# Nanobody substitutions against a DUF503 protein

The target is a DUF503 domain-containing protein from an Acidimicrobiia bacterium.

Target sequence: MDARALEVGLRLSNVHSLKAKRSVVRHVITDLHKAFPHIGIAEVDHQDQWQRATLGLALVAQRPGMLDRVTQEITRFLDRRPDVELLSIAAAYLDPEA

Starting nanobody, numbered sequentially along the chain: QVQLVESGGGLVQAGGSLRLSCAASGFGSSIITMRWYRQAPGKEREWVAAIYVGDGETYYADSVKGRFTISRDNAKNTVYLQMNSLKPEDTAVYYCNVLARPSATLIRGYWGQGTQVTVSA

The predicted pose of the binder on its target:
């Protein structure tokens, strides 16, 4: 088993309230679940800011190459959306036998 | 050090064309996506177009589809935005943005300083 946690930093376009932010973030999470049904997703930081969102993603795969491929697909999926700016992705890898 | 240098902005009449360039240096082979954004006076920055380095696939905002073309010179890490049939609504500062992998655990966006495009009626 190979696992990876991603911290995804986003800036939100044309968002002027926390209500509007929550709607955008919900749509992004919903679309991620549709495209990647086996990943865990949560908003993990910046909940009090309307122009920022931080998502935590949890990926599990049988092989490390699959984690790299899924990470690339997630990056591309987020990067092409007009409603968010992808600021960064930081990864933490699980190595049970270091 | 990494650098992004935009060029090609200017003043043009409606219906005209401009070609923007962005030279990316210091990135080596770490670039994932090259993108263009724009910011009109009094508005928030908006995405315009993207090109992926790996497969060359391109994407466009609905407002520019059919008029703008993004392309890349693979040998130079240089991205271009060909803007045709320009409208006054296209007036903005255009920003180059690069999504890159500076380390094994980080993907990060980098911004240029912008180039002004002004489209007169």
């Amino acid at each position: 088993m190979d696992a990876r946690a991603l911290e995804v930093g986003l800036r939100l376009s044309n968002v002027h309230s926390l209500k509007a932010k929550r709607s955008v973030v919900r749509h992004v999470i919903t679309d991620l679940h549709k495209a990647f049904p086996h990943i865990g997703i949560a908003e993990v930081d910046h909940q009090d800011q309307w122009q920022r969102a931080t998502l935590g993603l949890a990926l599990v795969a049988q092989r490390p190459g699959m984690l790299d491929r899924v990470t690339q697909e997630i990056t591309r999926f987020l990067d092409r959306r007009p409603d968010v700016e992808l600021l960064s992705i930081a990864a933490a890898y699980l190595d049970p036998e270091a | 050090q990494v650098q992004l240098v935009e060029s090609g902005g200017g003043l043009v009449q409606a219906g005209g064309s401009l070609r923007l360039s962005c030279a990316a240096s210091g990135f080596g082979s770490s670039i994932i996506t090259m993108r263009w954004y724009r910011q009109a006076p009094g508005k928030e920055r908006e995405w315009v177009a993207a090109i992926y380095v790996g497969d060359g696939e391109t994407y466009y905002a609905d407002s520019v589809k059919g008029r703008f073309t993004i392309s890349r010179d693979n040998a130079k890490n240089t991205v271009y935005l060909q803007m045709n049939s320009l409208k006054p609504e296209d007036t903005a500062v255009y920003y180059c943005n690069v999504l890159a992998r500076p380390s094994a655990t980080l993907i990060r966006g980098y911004w240029g300083q912008g180039t002004q495009v002004t489209v007169s009626a």

All structures here are predictions, and the binding outcomes were computed from them rather than measured.

## CDR2 and the target helix

Y52D, in the nanobody's CDR2, ranked about level with the starting design. The tyrosine had rested against R76 on the target's helix, whereas the aspartate formed salt bridges with R76 and R80. Meanwhile, binder E57 lost its own bridge to R76, so the gains and losses may have cancelled. The starting design remained the current lead.

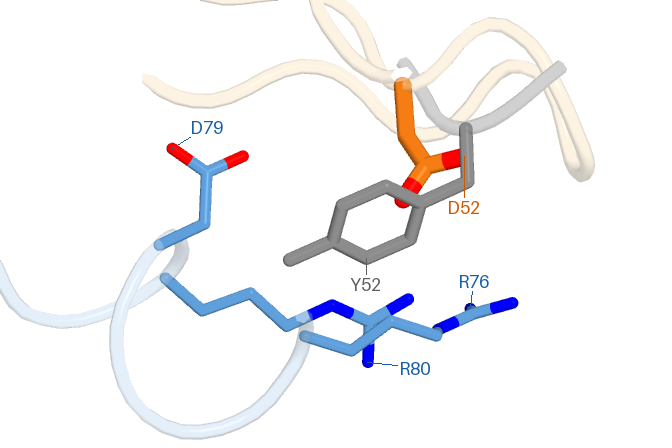
Y52D is shown with target R76, D79 and R80, with the old side chain gray, the new one orange and target residues blue. Each close-up shows one of several predicted models, with close polar atoms joined by dashes; the text goes by what most predictions agree on, which may be fewer bonds.

## CDR3 and the target strand

T105N+G109E, both in CDR3, was predicted to bind better and became the current lead. These positions kept their backbone hydrogen bonds to target A91 and L87, respectively. N105 gave up the threonine's packing against A91 but added a hydrogen bond to target Y93. E109 supplied a side chain where glycine had none, lying against L87 and forming a salt bridge with target R11. In CDR2, Y52 and D55 also picked up contacts with target R80. Either substitution, or both, could account for the gain.

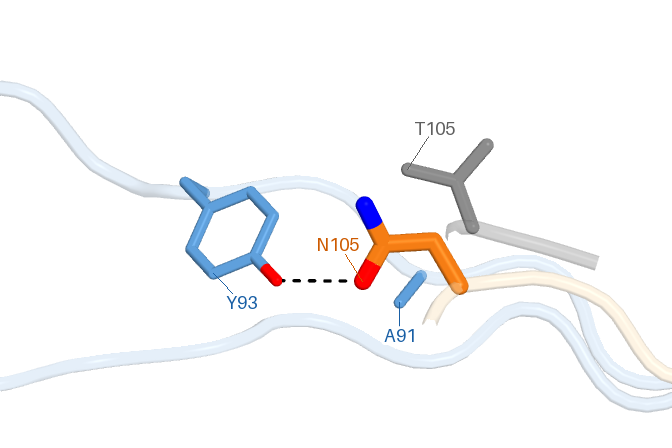
T105N is shown beside target A91 and Y93.

## CDR1, CDR3 and the surface around D79

R35D+E109W ranked far worse than the current lead, and the nanobody could no longer be placed reliably. R35, in CDR1, had formed a salt bridge with target D79 and a hydrogen bond to the backbone of target L86. Aspartate there would face a like charge, while tryptophan at 109 could not keep the bridge to R11. Both are plausible costs, but this design could not separate them.

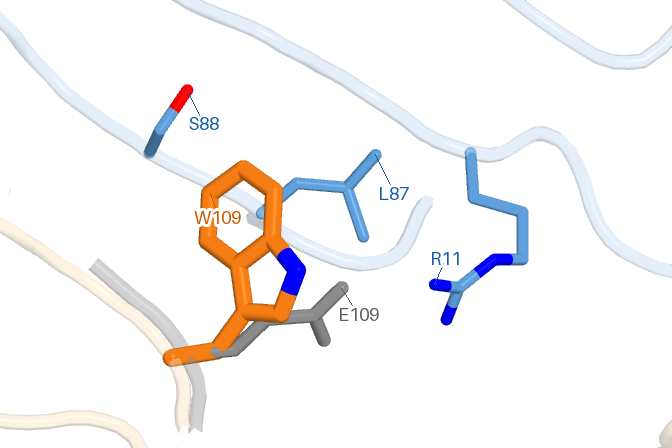
E109W is laid onto the earlier design's pose, with target R11, L87 and S88.

I32A+T33R, in CDR1, was predicted to diminish binding sharply. I32 had only grazed target D79, while T33 had hydrogen-bonded to it. Arginine complements an aspartate in charge, but may have been too long for this spot, and shrinking I32 may have altered the loop. With no dependable model of the complex, the cause stayed open.

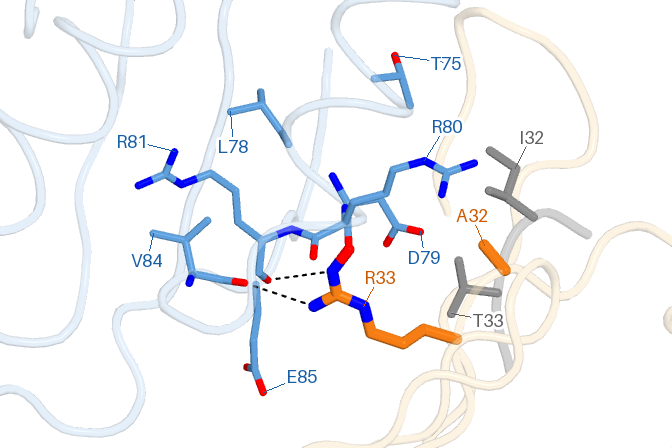
I32A+T33R is shown with nearby target residues, including T75, D79, R80 and E85.

N105W was inferior to the current lead by the score. The backbone hydrogen bond to target A91 survived, but the asparagine's hydrogen bond and packing with Y93 disappeared. The large ring made no replacement contacts, which suggests that a compact polar residue suits this part of CDR3 better.

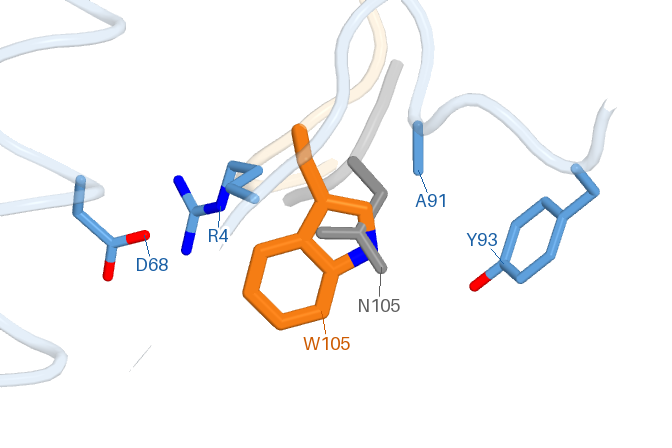
N105W is shown with target R4, D68, A91 and Y93.

R101E, also in CDR3, ranked much worse and left the binding orientation uncertain. The arginine had made only marginal contact with target Q72 and T75, so direct contacts do not explain the drop. Reversing the charge might have disturbed the loop or its approach to the acidic patch around D79.

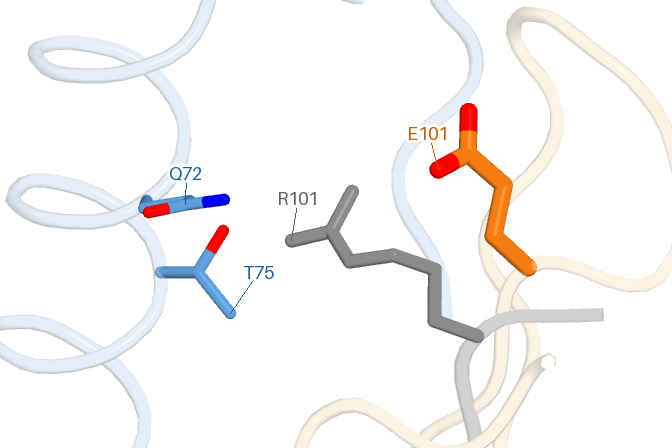
R101E is shown near target Q72 and T75.

With L99P, predicted binding fell steeply, and no trustworthy complex emerged. This CDR3 leucine had nestled against target D79 and L86, spanning helix and strand. Proline has less reach, lacks a backbone NH and restricts the chain, so it could have spoiled both that packing and the shape of the loop's base.

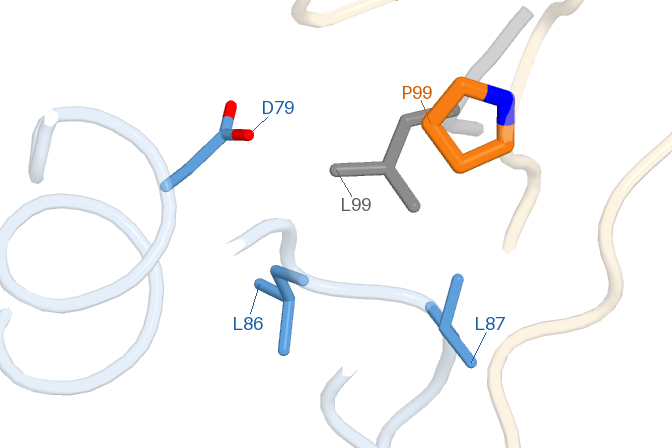
L99P is superimposed on the earlier design's pose, beside target D79, L86 and L87.

R35L was far inferior by the score, again without a settled placement on the target. Leucine can supply neither the salt bridge to D79 nor the side-chain hydrogen bond to the L86 backbone. As a lone substitution, it pointed to a need for positive charge or hydrogen-bond donors at binder position 35.

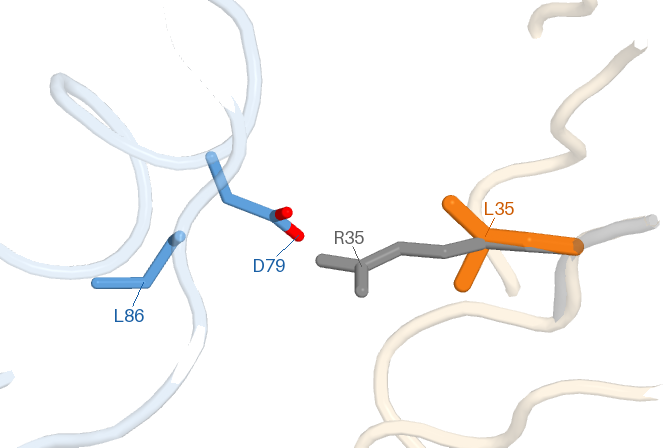
R35L is laid over the earlier design's pose, with target D79 and L86.

## CDR1 and CDR2 against the helix

Y52N was predicted to bind much worse, and its docking was unreliable. In the current lead, Y52 lay across target D79 and R80 and hydrogen-bonded to the D79 backbone. Aspartate, similar in size to asparagine, had been tolerated in the starting design. Perhaps its charge made up for the missing ring in a way that a neutral amide could not, though the backgrounds also differed.

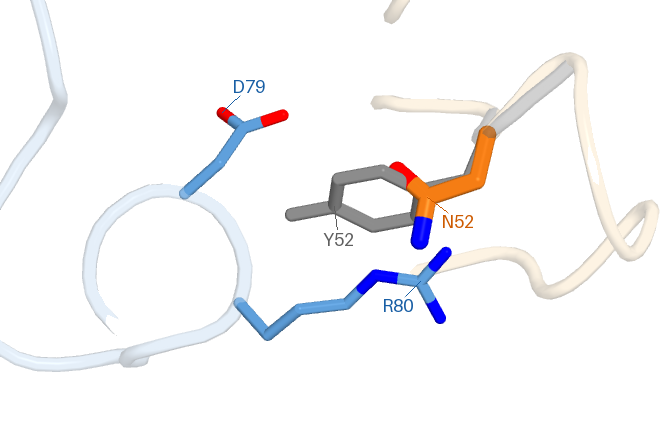
Y52N is overlaid on the earlier design's pose, next to target D79 and R80.

T33S ranked far below the current lead, with no convincing bound arrangement. Threonine had hydrogen-bonded to target D79, and serine retains the hydroxyl needed for that, losing only a methyl group. The known contacts offered little explanation for so large a fall.

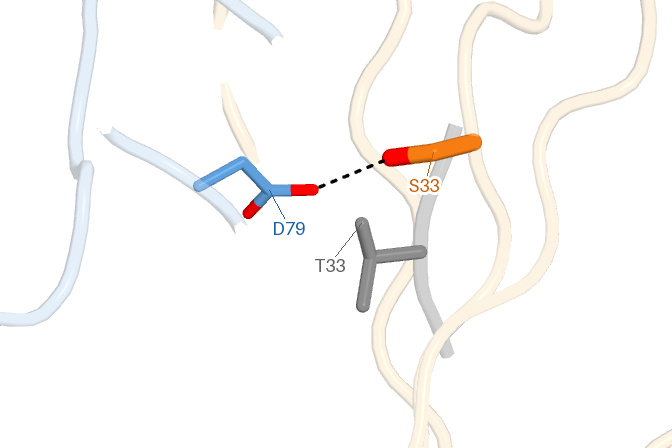
T33S is shown beside target D79.

R35K was predicted to boost binding greatly and became the current lead. Lysine kept the salt bridge to target D79 but dropped the hydrogen bond to the L86 backbone. Binder Y52 regained contact with R76, and E109 settled against the like-charged target E85. Binder D55 and E57 lost their bridges to R80, and I107 lost its packing with target I89. These mixed changes do not account for the size of the gain, though the slimmer lysine may have let the surfaces fit more comfortably while preserving the charge.

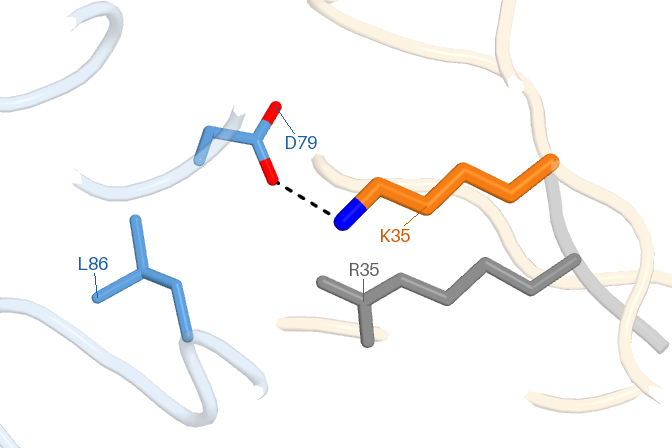
R35K is shown with target D79 and L86.

T33S, now alongside K35, ranked better and was carried forward as the current lead. Serine kept the hydrogen bond to target D79 while shedding the threonine's packing against it. K35 added a hydrogen bond to the D79 backbone, E109 recovered its bridge to R11, and framework W111 hydrogen-bonded to target E85. Removing the methyl may have given the lysine room to adjust. The same substitution had ranked far worse beside R35, so its predicted effect depended on its neighbor.

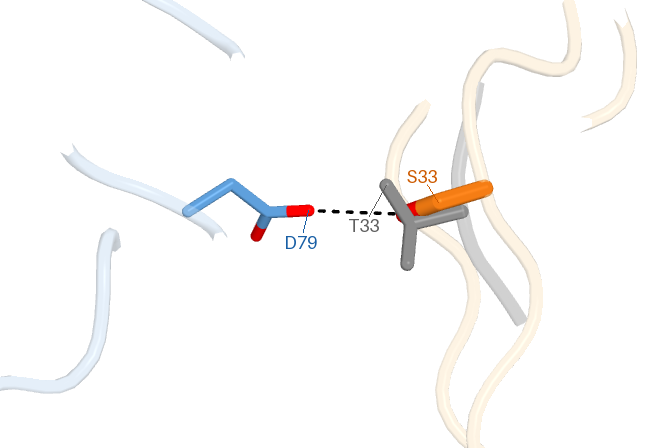
T33S is drawn with target D79.

K35R+E109I was predicted to bind far worse than the current lead and yielded no reliable complex. K35 had engaged both the side chain and backbone of target D79. E109 had lain against E85 and L87 and bridged to R11, a charge pairing that isoleucine cannot make. The design also recreated the S33 and R35 combination that had already ranked poorly, so the loss cannot be assigned to I109.

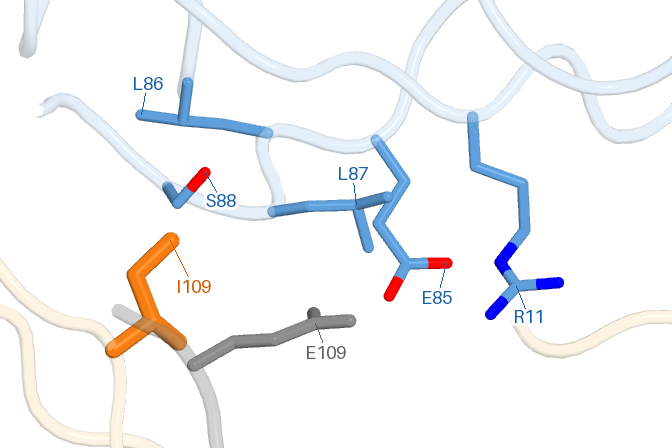
E109I is shown among target R11, E85, L86, L87 and S88.

Y52W left the ranking essentially unchanged, and the tyrosine was retained. Y52 had covered target R76, D79 and R80 and hydrogen-bonded to D79. Tryptophan covered T75, R76 and D79 without that bond, and K35 lost its hold on the D79 backbone. A broader ring may have offset those polar losses, consistent with either aromatic residue suiting this face of the helix.

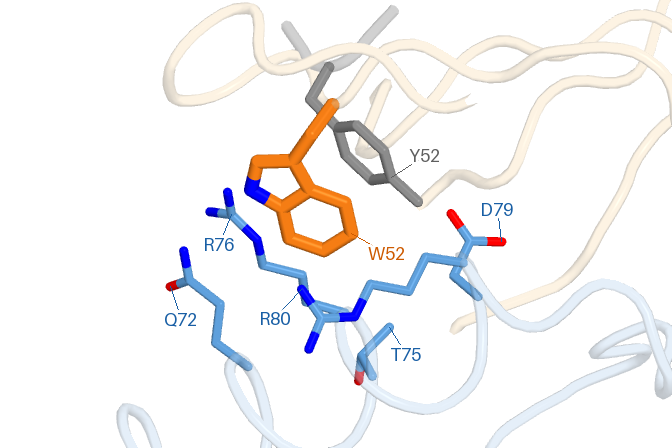
Y52W is shown with target Q72, T75, R76, D79 and R80.

S33R+Y59Q was inferior by the score. R33 replaced the serine's hydrogen bond with packing and a salt bridge to target D79. In CDR2, Y59 had only brushed R76 and R80, and glutamine remained a marginal neighbor of R80. Binder E57 gained a bridge to R80, while W111 lost its bond to E85. The added salt bridges did not bring a better rank, although neither substitution was tested alone.

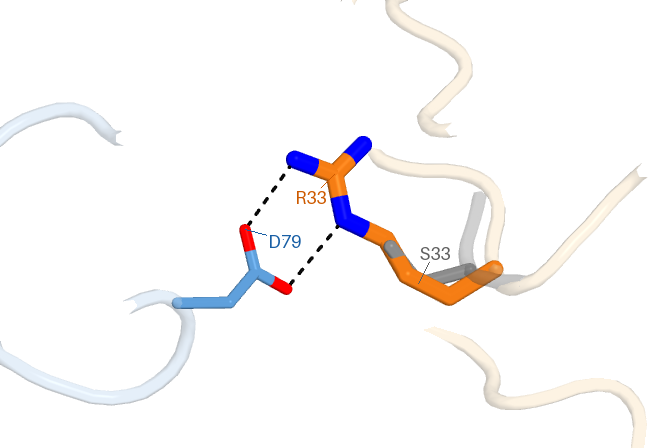
S33R is shown next to target D79.

D55N, in CDR2, was predicted to diminish binding substantially. The aspartate had formed a salt bridge with target R76, whereas asparagine scarcely reached it. Because the two side chains are nearly the same shape, the negative charge was probably what mattered, even with binder E57 available nearby.

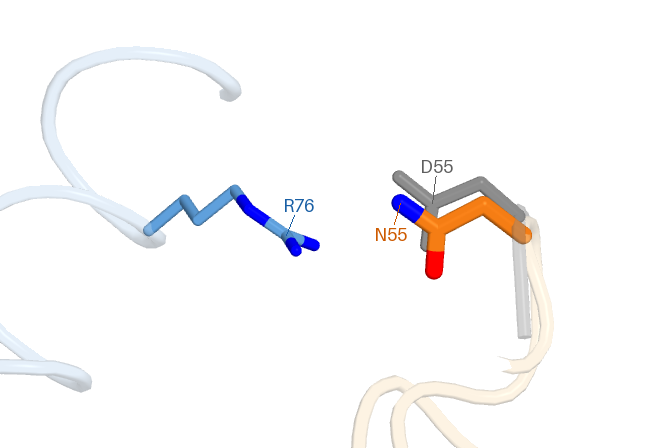
D55N is shown beside target R76.

## CDR3 between helix and strand

I107V ranked far worse than the current lead. Both residues made a backbone hydrogen bond with target I89, but isoleucine reached T75 on the helix, while the shorter valine leaned against I89 instead. Losing that reach may have loosened the fit, although it is a small structural change for such a large drop.

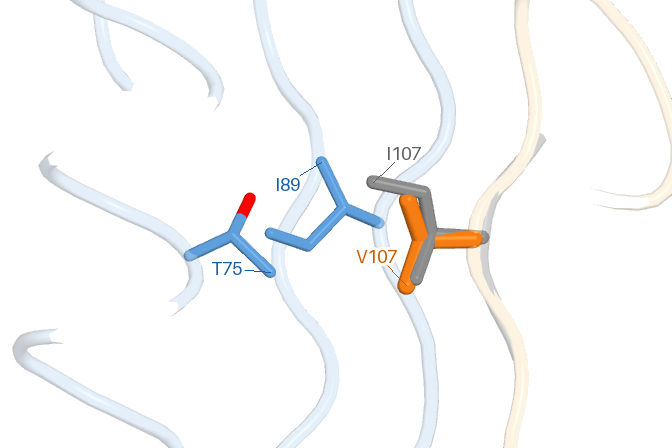
I107V is shown with target T75 and I89.

## The whole interface

The best design was T33S+R35K+T105N+G109E, which ranked far better than the starting nanobody and had a confidently predicted interface.

Final sequence: QVQLVESGGGLVQAGGSLRLSCAASGFGSSIISMKWYRQAPGKEREWVAAIYVGDGETYYADSVKGRFTISRDNAKNTVYLQMNSLKPEDTAVYYCNVLARPSANLIREYWGQGTQVTVSA

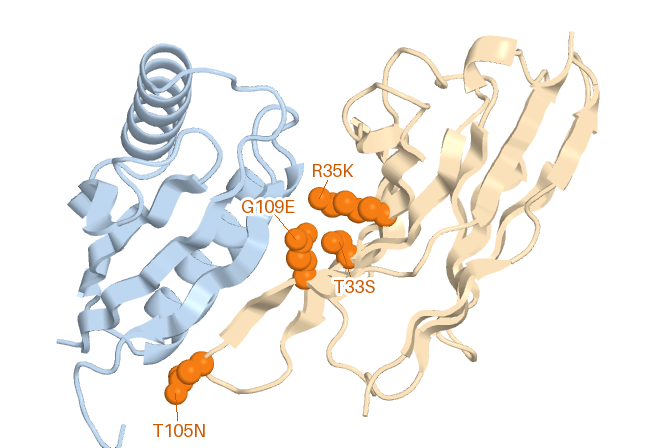
The final complex is shown with the target pale blue, the binder pale orange and side chains that differ from the start as orange spheres.

On the target's helix, the predictions favor surrounding D79 with a lysine at binder position 35, a small hydroxyl at 33 and leucine at 99. Serine was preferred at 33 only alongside K35. Target R76 appears to want a negative charge at 55, supported by E57, with tyrosine or tryptophan at 52 covering the adjacent surface.

Along the target's strand, the favored arrangement has CDR3 positions 105, 107 and 109 making backbone hydrogen bonds with A91, I89 and L87. It uses a compact polar residue at 105, isoleucine at 107 to reach T75, and glutamate at 109 to meet R11, although N105 and E109 were only introduced together. Framework R45 and W111 complete the modelled site at target E85.

The predictions argue against leucine at 35, asparagine at 52 or 55, proline at 99, glutamate at 101, tryptophan at 105 and valine at 107. Arginine at 33 is also suspect, though it was always paired with another substitution. Even conservative changes near D79 shifted predicted binding sharply, so positions 33 and 35 are best evaluated together.